The target was the HicB-like antitoxin of toxin-antitoxin system domain-containing protein, from bacteria.

Target sequence: MNYKAVIHPEPDGGFWGEIPALAGCYSQGETVEELMVNLREAATGYLEVLRAEGRTPDPEVQILELAV

Starting nanobody, numbered sequentially rather than by an antibody scheme: QVQLVESGGGVVQTGDSLMLSCTVSGHISGIISEGWFRQTPRKQREFVAAIYSFSGRTIYGNSVKGRFTVSRDNAKNMVYLRMNSLKPEDTAVYFCAVTAQERDSSGRPRIYAYWGQGTQVTVSS

The two are predicted to dock like this:
């Protein structure tokens, strides 16, 4: 299962990120690549908690562009 | 039924320390993560720190790493953020957030995200 990540640059360098389909799944990295590794680790633990409760993840969250 | 209330904010000087508390009222089962975010008028909400219940692992935003510590007191059902070596750039409204997997009224598991109303931290230069 692939999840979409939202990547936020930090003001002093580095990045934090989240996975919208997995509420509360956050991580941090000095680079986007490091952040993606850390998000994968966090998501793995998150999904293990969901599976232990007999639950599958929520449906994939749609991320759409909105012109304003 | 669930409420999160932050406390401990205030006005301090550059270099000071401050500790924020987040009281979780009501019953929350299945906690996945507890964290802190901050917001200034001109910026998007910024991740500060989080702790995962399933591993005890803590994660910090780059700008606060080494200065801030997140922790949990299970007996008091409280989450803390200790902020050392405060800078003017740390001035913001700080929010605590809790994410949990709980069963809805039908008995189906759902993910809930709870947010507090925020507490102001102001760091004078």

Every structure and binding outcome here was predicted by computer, and none was measured.

## Positions 33, 99 and 112

The first variant changed S to G at position 33 in CDR1, plus T to S at 99 and Y to K at 112 in CDR3. The starting binder had no reliable placement, so its contacts were unknown. The predicted outcome was a loss. The variant was equally unsettled, leaving no structural explanation.

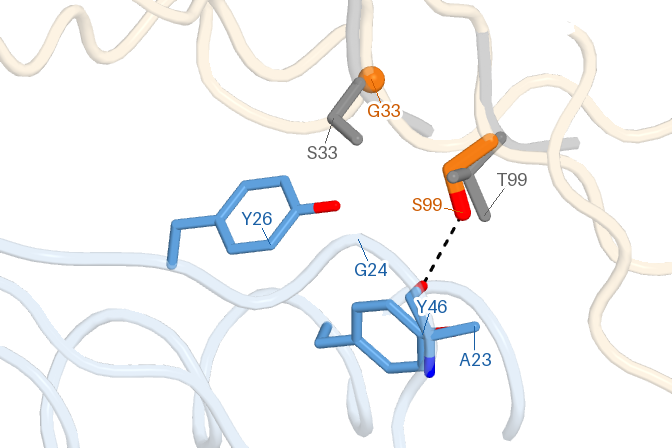
Binder mutations T to S at 99 and S to G at 33 near target A23, G24 and Y26, with old side chains gray, new ones orange and target residues blue. Throughout, dashed lines are the polar contacts of just the one model drawn; the text counts only contacts that most of the models share.

## Position 54

Next came F to R at position 54 in CDR2, where the ring had no established partner. This variant was predicted to engage the target less strongly than the starting design. It never settled into place either.

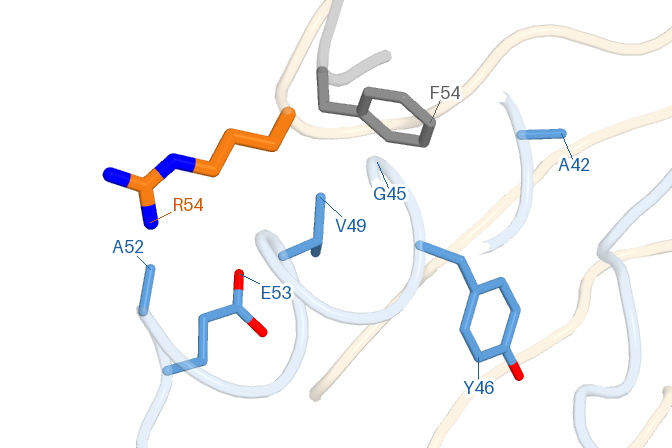
F to R at binder position 54, near target G45, Y46 and V49.

## Position 54 again

F to Y at position 54 added a hydroxyl to the same ring. In the model, this disfavored binding, again with no trustworthy contacts to say why.

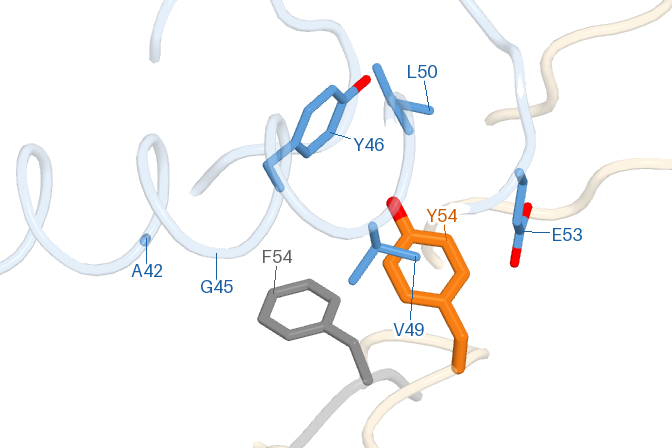
F to Y at binder position 54, near target Y46, V49 and L50.

## Positions 32 and 57

I to F at position 32 in CDR1 came with R to K at 57 in CDR2, both without known contacts. The model suggested little effect on recognition. Placement stayed uncertain, and the starting design remained the running best.

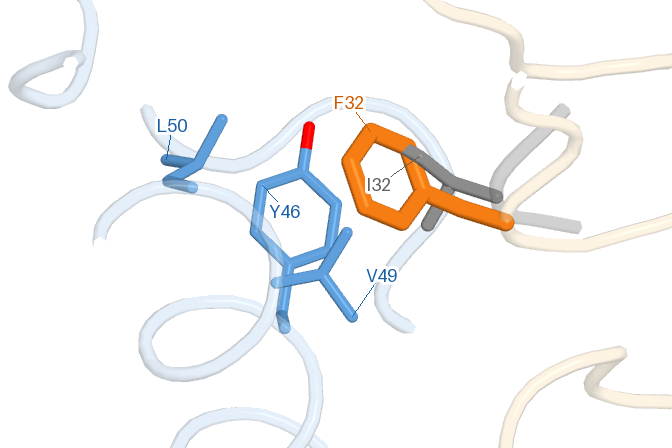
I to F at binder position 32, near target Y46, V49 and L50.

## Positions 30 and 111

G to R at position 30 in CDR1 accompanied I to V at 111 in CDR3, neither with a defined partner. The pair left the nanobody a stronger predicted binder and became the running best.

The binder now had a credible placement. R30 packed against target E53 and formed a salt bridge with it, while V111 only grazed target A23, Y46 and L50. The charge pair may have anchored the loop, though neither mutation was tried alone.

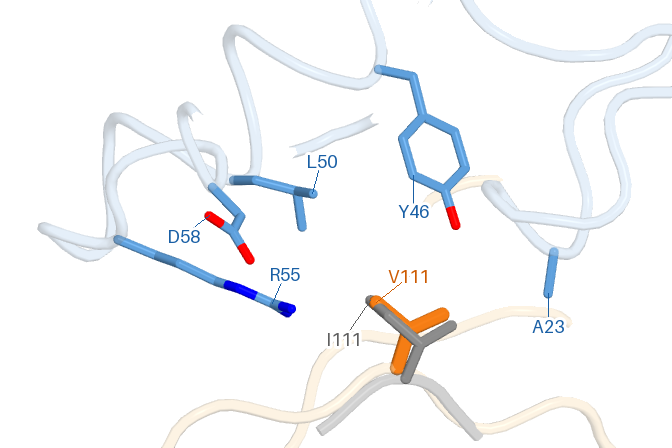
I to V at binder position 111, near target A23, Y46 and L50.

## Positions 30, 52 and 54

This variant changed R to E at position 30, Y to W at 52 and F to L at 54. R30 had paired with target E53. Y52 had hydrogen-bonded to the backbone of target Y26 and packed against A42, while F54 had covered the target's helical G45, Y46 and V49.

Against the running best, the prediction was a large loss, and the placement dissolved. Charge repulsion from target E53 was plausible, but so was a poorer fit at either aromatic position.

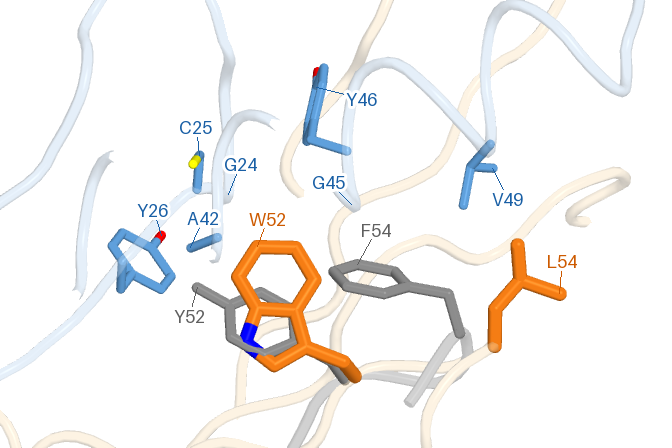
Y to W at binder position 52 and F to L at 54, near target Y26, A42 and V49.

## Positions 33 and 57

S to N at position 33 joined R to L at 57. The serine had hydrogen-bonded to the backbone of target G24, and the arginine had formed a salt bridge with target E41. Predicted engagement was weaker, with no dependable placement. Asparagine may have been too long for that backbone contact, and leucine could not pair with an acid.

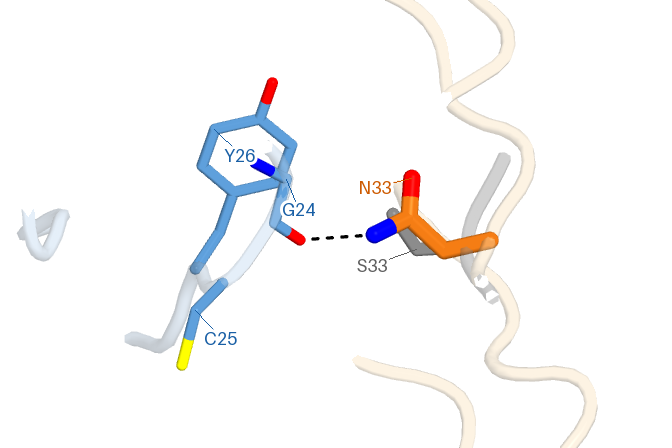
S to N at binder position 33, near target G24, C25 and Y26.

## Positions 54 and 59

F to N at position 54 came with I to F at 59 in CDR2. F54 had lain against the target helix, and I59 against the target's strand residues S27 and Q28. Together they disfavored predicted binding, and the placement became uncertain. A small polar group probably covered the helix poorly, or the new ring crowded the strand.

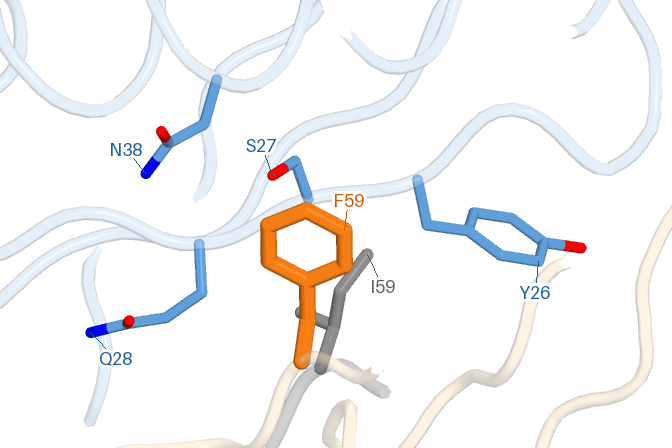
I to F at binder position 59, near target S27 and Q28.

## Positions 57 and 103

R to S at position 57 and R to Y at 103 in CDR3 replaced salt-bridge partners of target E41 and E53, respectively. The model suggested essentially unchanged recognition, and the running best stayed. S57 made no lasting contact, while Y103 hydrogen-bonded to target E53. Neither salt bridge seemed essential.

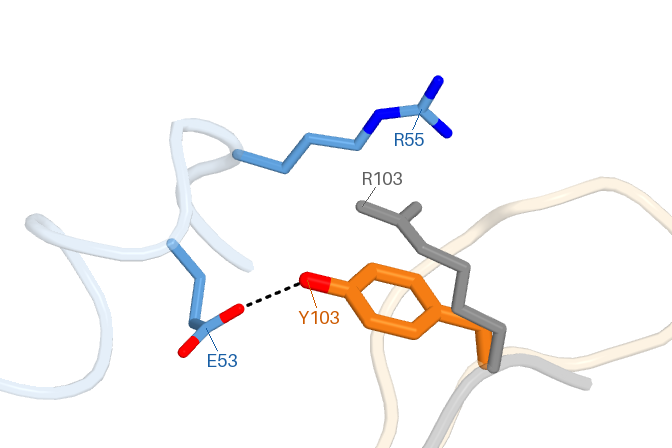
R to Y at binder position 103, near target E53 and R55, with the old binder laid onto the new pose.

## Position 101

Q to V at position 101 in CDR3 shortened a side chain that had packed against target L50 and E53. This left a much stronger predicted binder, the new running best.

V101 itself touched only target E53, but binder R103 gained a hydrogen bond to that residue's backbone, and binder P109 now packed against target G54 and R55. The compact, branched valine probably let CDR3 settle around the end of the helix.

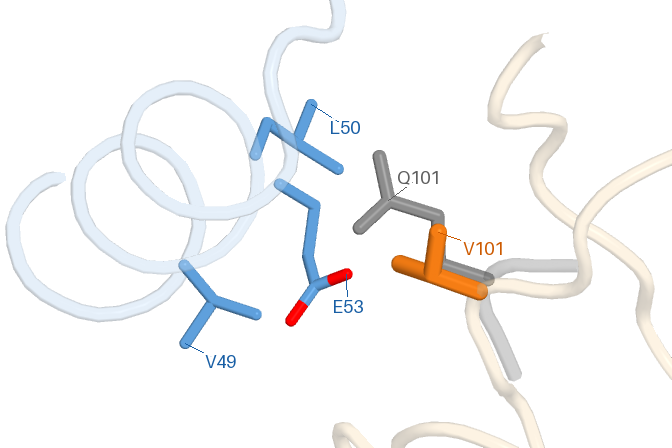
Q to V at binder position 101, near target L50 and E53.

## Positions 33 and 99

S to M at position 33 accompanied T to S at 99. S33 had bonded to the backbone of target G24, and T99 had packed against target A23 and G24. The computed result was a loss.

M33 packed against target G24 and Y26, S99 bonded to the backbone of target A23 and G24, and binder I32 and V111 gained hydrophobic contacts. These apparently did not make up for the original fit against the target loop.

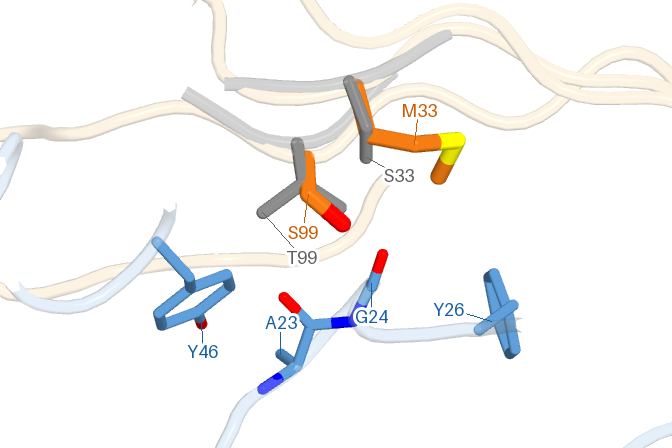
T to S at binder position 99 and S to M at 33, near target A23, G24 and Y26.

## Positions 29, 103 and 110

This variant changed S to G at position 29 in CDR1, plus R to P at 103 and R to N at 110 in CDR3. S29 had no steady partner, R103 had held target E53 by a salt bridge and a backbone hydrogen bond, and R110 had brushed target R55. It was predicted to engage more strongly and became the running best.

G29 and P103 made no steady contacts, but N110 hydrogen-bonded to target R55. Replacing a like charge with a polar partner may have helped, as may proline's stiffness, but their contributions could not be separated.

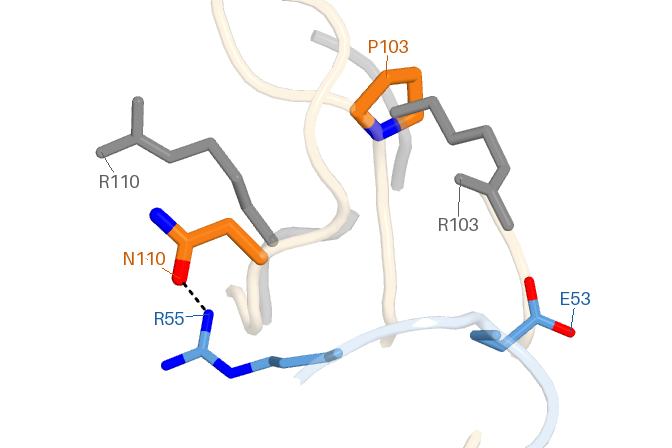
R to N at binder position 110 and R to P at 103, near target E53 and R55.

## Positions 33, 52 and 59

Here the mutations were S to G at position 33, Y to D at 52 and I to L at 59. S33 and Y52 had bonded to the target backbone, Y52 had also packed against target C25 and A42, and I59 against S27 and Q28. The combination strongly disfavored predicted binding, and no reliable placement survived. Trading a ring for a charge on a largely nonpolar patch was one likely cause.

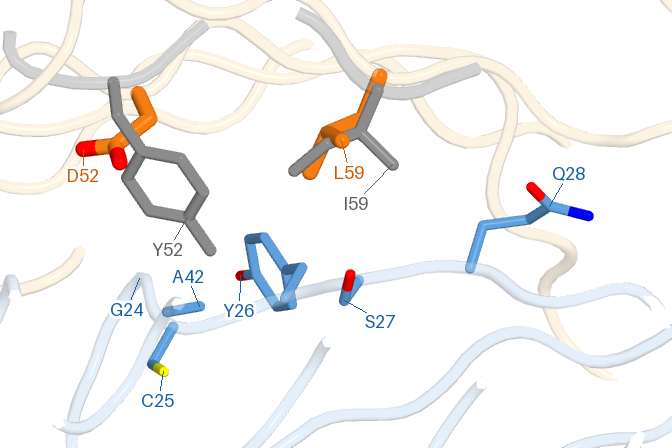
I to L at binder position 59 and Y to D at 52, near target C25, Y26, S27 and A42.

## Positions 59, 101 and 111

I to L at position 59 came with V to L at both 101 and 111. The old residues had touched target S27 and Q28, E53, and R55, respectively. The model suggested that this hindered recognition.

L59 shifted to target Y26 and S27, L101 added L50, and L111 left R55 for L22, Y46 and L50. Binder R30 lost its packing against target V49. The leucines reached more hydrophobic surface but may have displaced the loops.

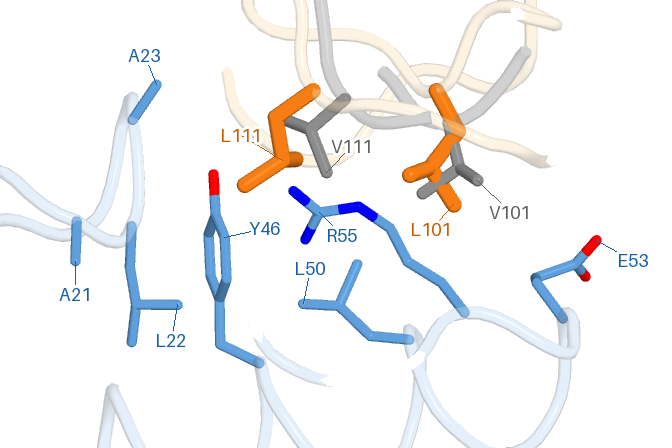
V to L at binder positions 111 and 101, near target L22, Y46, L50 and E53.

## Positions 54 and 113

F to L at position 54 joined A to V at 113 in CDR3. F54 had spanned target G45, Y46 and V49, while A113 had no steady contact. The result was a much weaker predicted binder. L54 kept only target V49, and V113 met target A23, which binder T99 lost. Reduced helix coverage probably mattered, though V113 could have contributed.

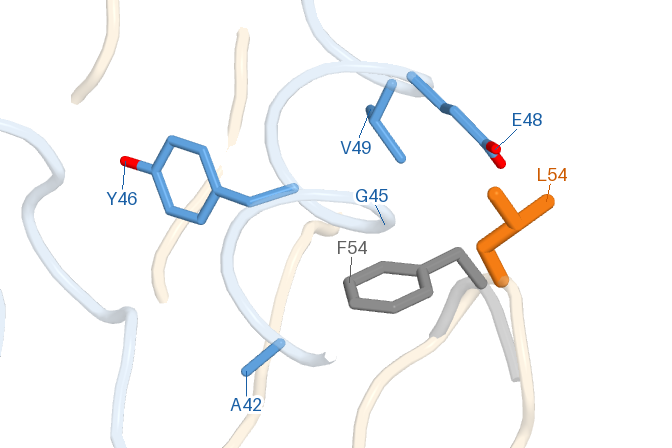
F to L at binder position 54, near target G45, Y46 and V49.

## Positions 99 and 109

T to F at position 99 accompanied P to N at 109. T99 had rested against target A23 and G24, and P109 against E53, G54 and R55. The prediction was a large loss.

F99 added target Y26, and N109 hydrogen-bonded with target E53 and R55. However, in the framework, binder F37 lost target W16, and binder N62 lost its bond to target E30. Extra bulk or a looser loop may have shifted the whole binder.

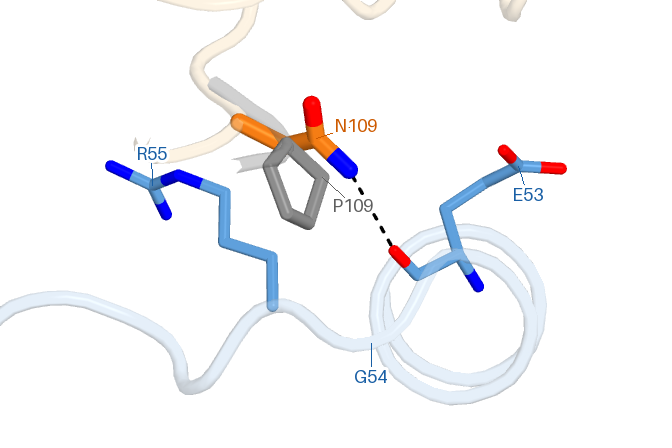
P to N at binder position 109, near target E53, G54 and R55.

## Position 97

A to W at position 97, at the base of CDR3, enlarged a residue that had only skimmed target Y26. Predicted engagement was about equal, and the running best stayed. W97 packed against target Y26 and binder F54 gained target A42, but binder T99 lost target A23 and G24, seemingly an even trade.

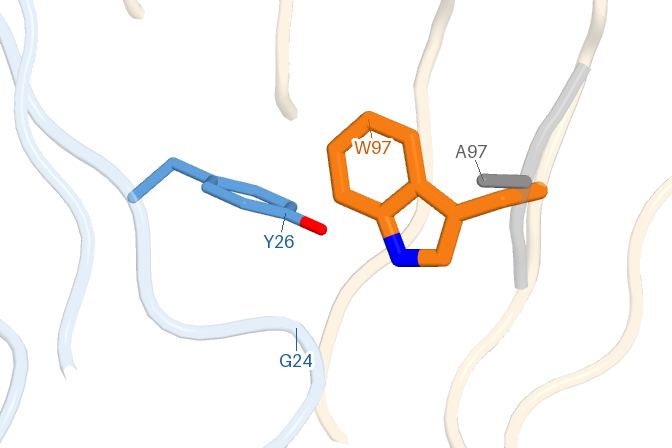
A to W at binder position 97, near target G24 and Y26.

## Position 54 on its own

F to R at position 54 replaced the ring covering target G45, Y46 and V49. This heavily disfavored binding in the model. R54 formed a salt bridge with target E48 but kept only V49 of the original patch, and binder P109 lost target E53. The charge pair apparently could not replace a flat ring lying over the helix's exposed glycine.

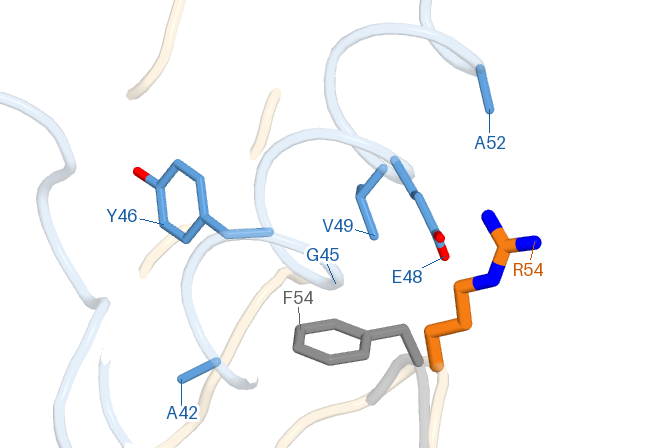
F to R at binder position 54, near target G45, Y46, E48 and V49.

## Positions 52 and 111

Y to V at position 52 came with V to D at 111. Y52 had touched target C25, A42 and the Y26 backbone, and V111 had packed against target R55. The model suggested greatly hindered recognition, with no dependable placement. Valine lacked tyrosine's reach and hydroxyl, and aspartate may have suited its partly hydrophobic surroundings poorly.

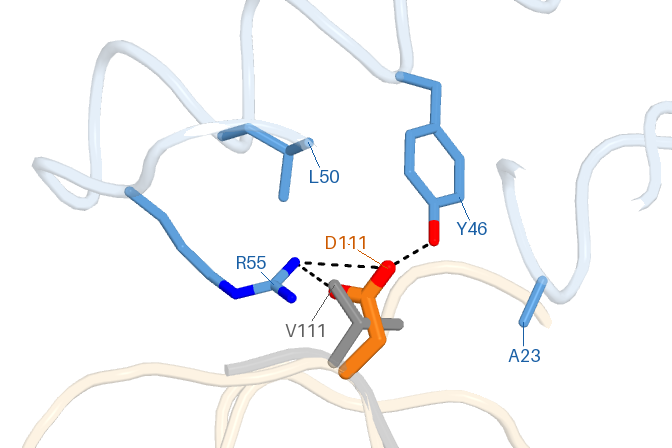
V to D at binder position 111, near target Y46, L50 and R55.

## What the predictions favored

The best design carried G29, R30, V101, P103, N110 and V111. Its predicted binding far exceeded the start's, with moderate confidence in the interface.

Final sequence: QVQLVESGGGVVQTGDSLMLSCTVSGHIGRIISEGWFRQTPRKQREFVAAIYSFSGRTIYGNSVKGRFTVSRDNAKNMVYLRMNSLKPEDTAVYFCAVTAVEPDSSGRPNVYAYWGQGTQVTVSS

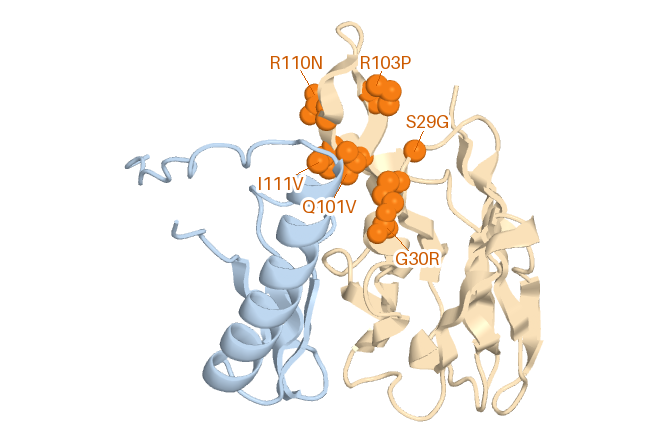
The final complex, with the target pale blue, the binder pale orange and side chains differing from the start as orange spheres.

The predictions favored phenylalanine at binder position 54 over target G45, Y46 and V49, and tyrosine at 52 reaching the target's Y26 backbone. Around target E53 to R55, they favored positive R30, compact V101 and V111, rigid P109 and neutral, polar N110. Small S33 and T99 fitted the target's A23 and G24 loop, while I59 lay along its strand. In the framework, F37 and F47 packed against target W16 and Y26, and N62 and K65 met target Q28 and E30, though none was mutated.

The clearest single-mutation lessons were to keep the ring at 54 and prefer valine to glutamine at 101. Combined mutations also cautioned against acids at 30, 52 and 111 and added bulk at 33 and 99. Arginines at 57 and 103 appeared replaceable, and new contacts seldom paid in the predictions when they displaced existing ones.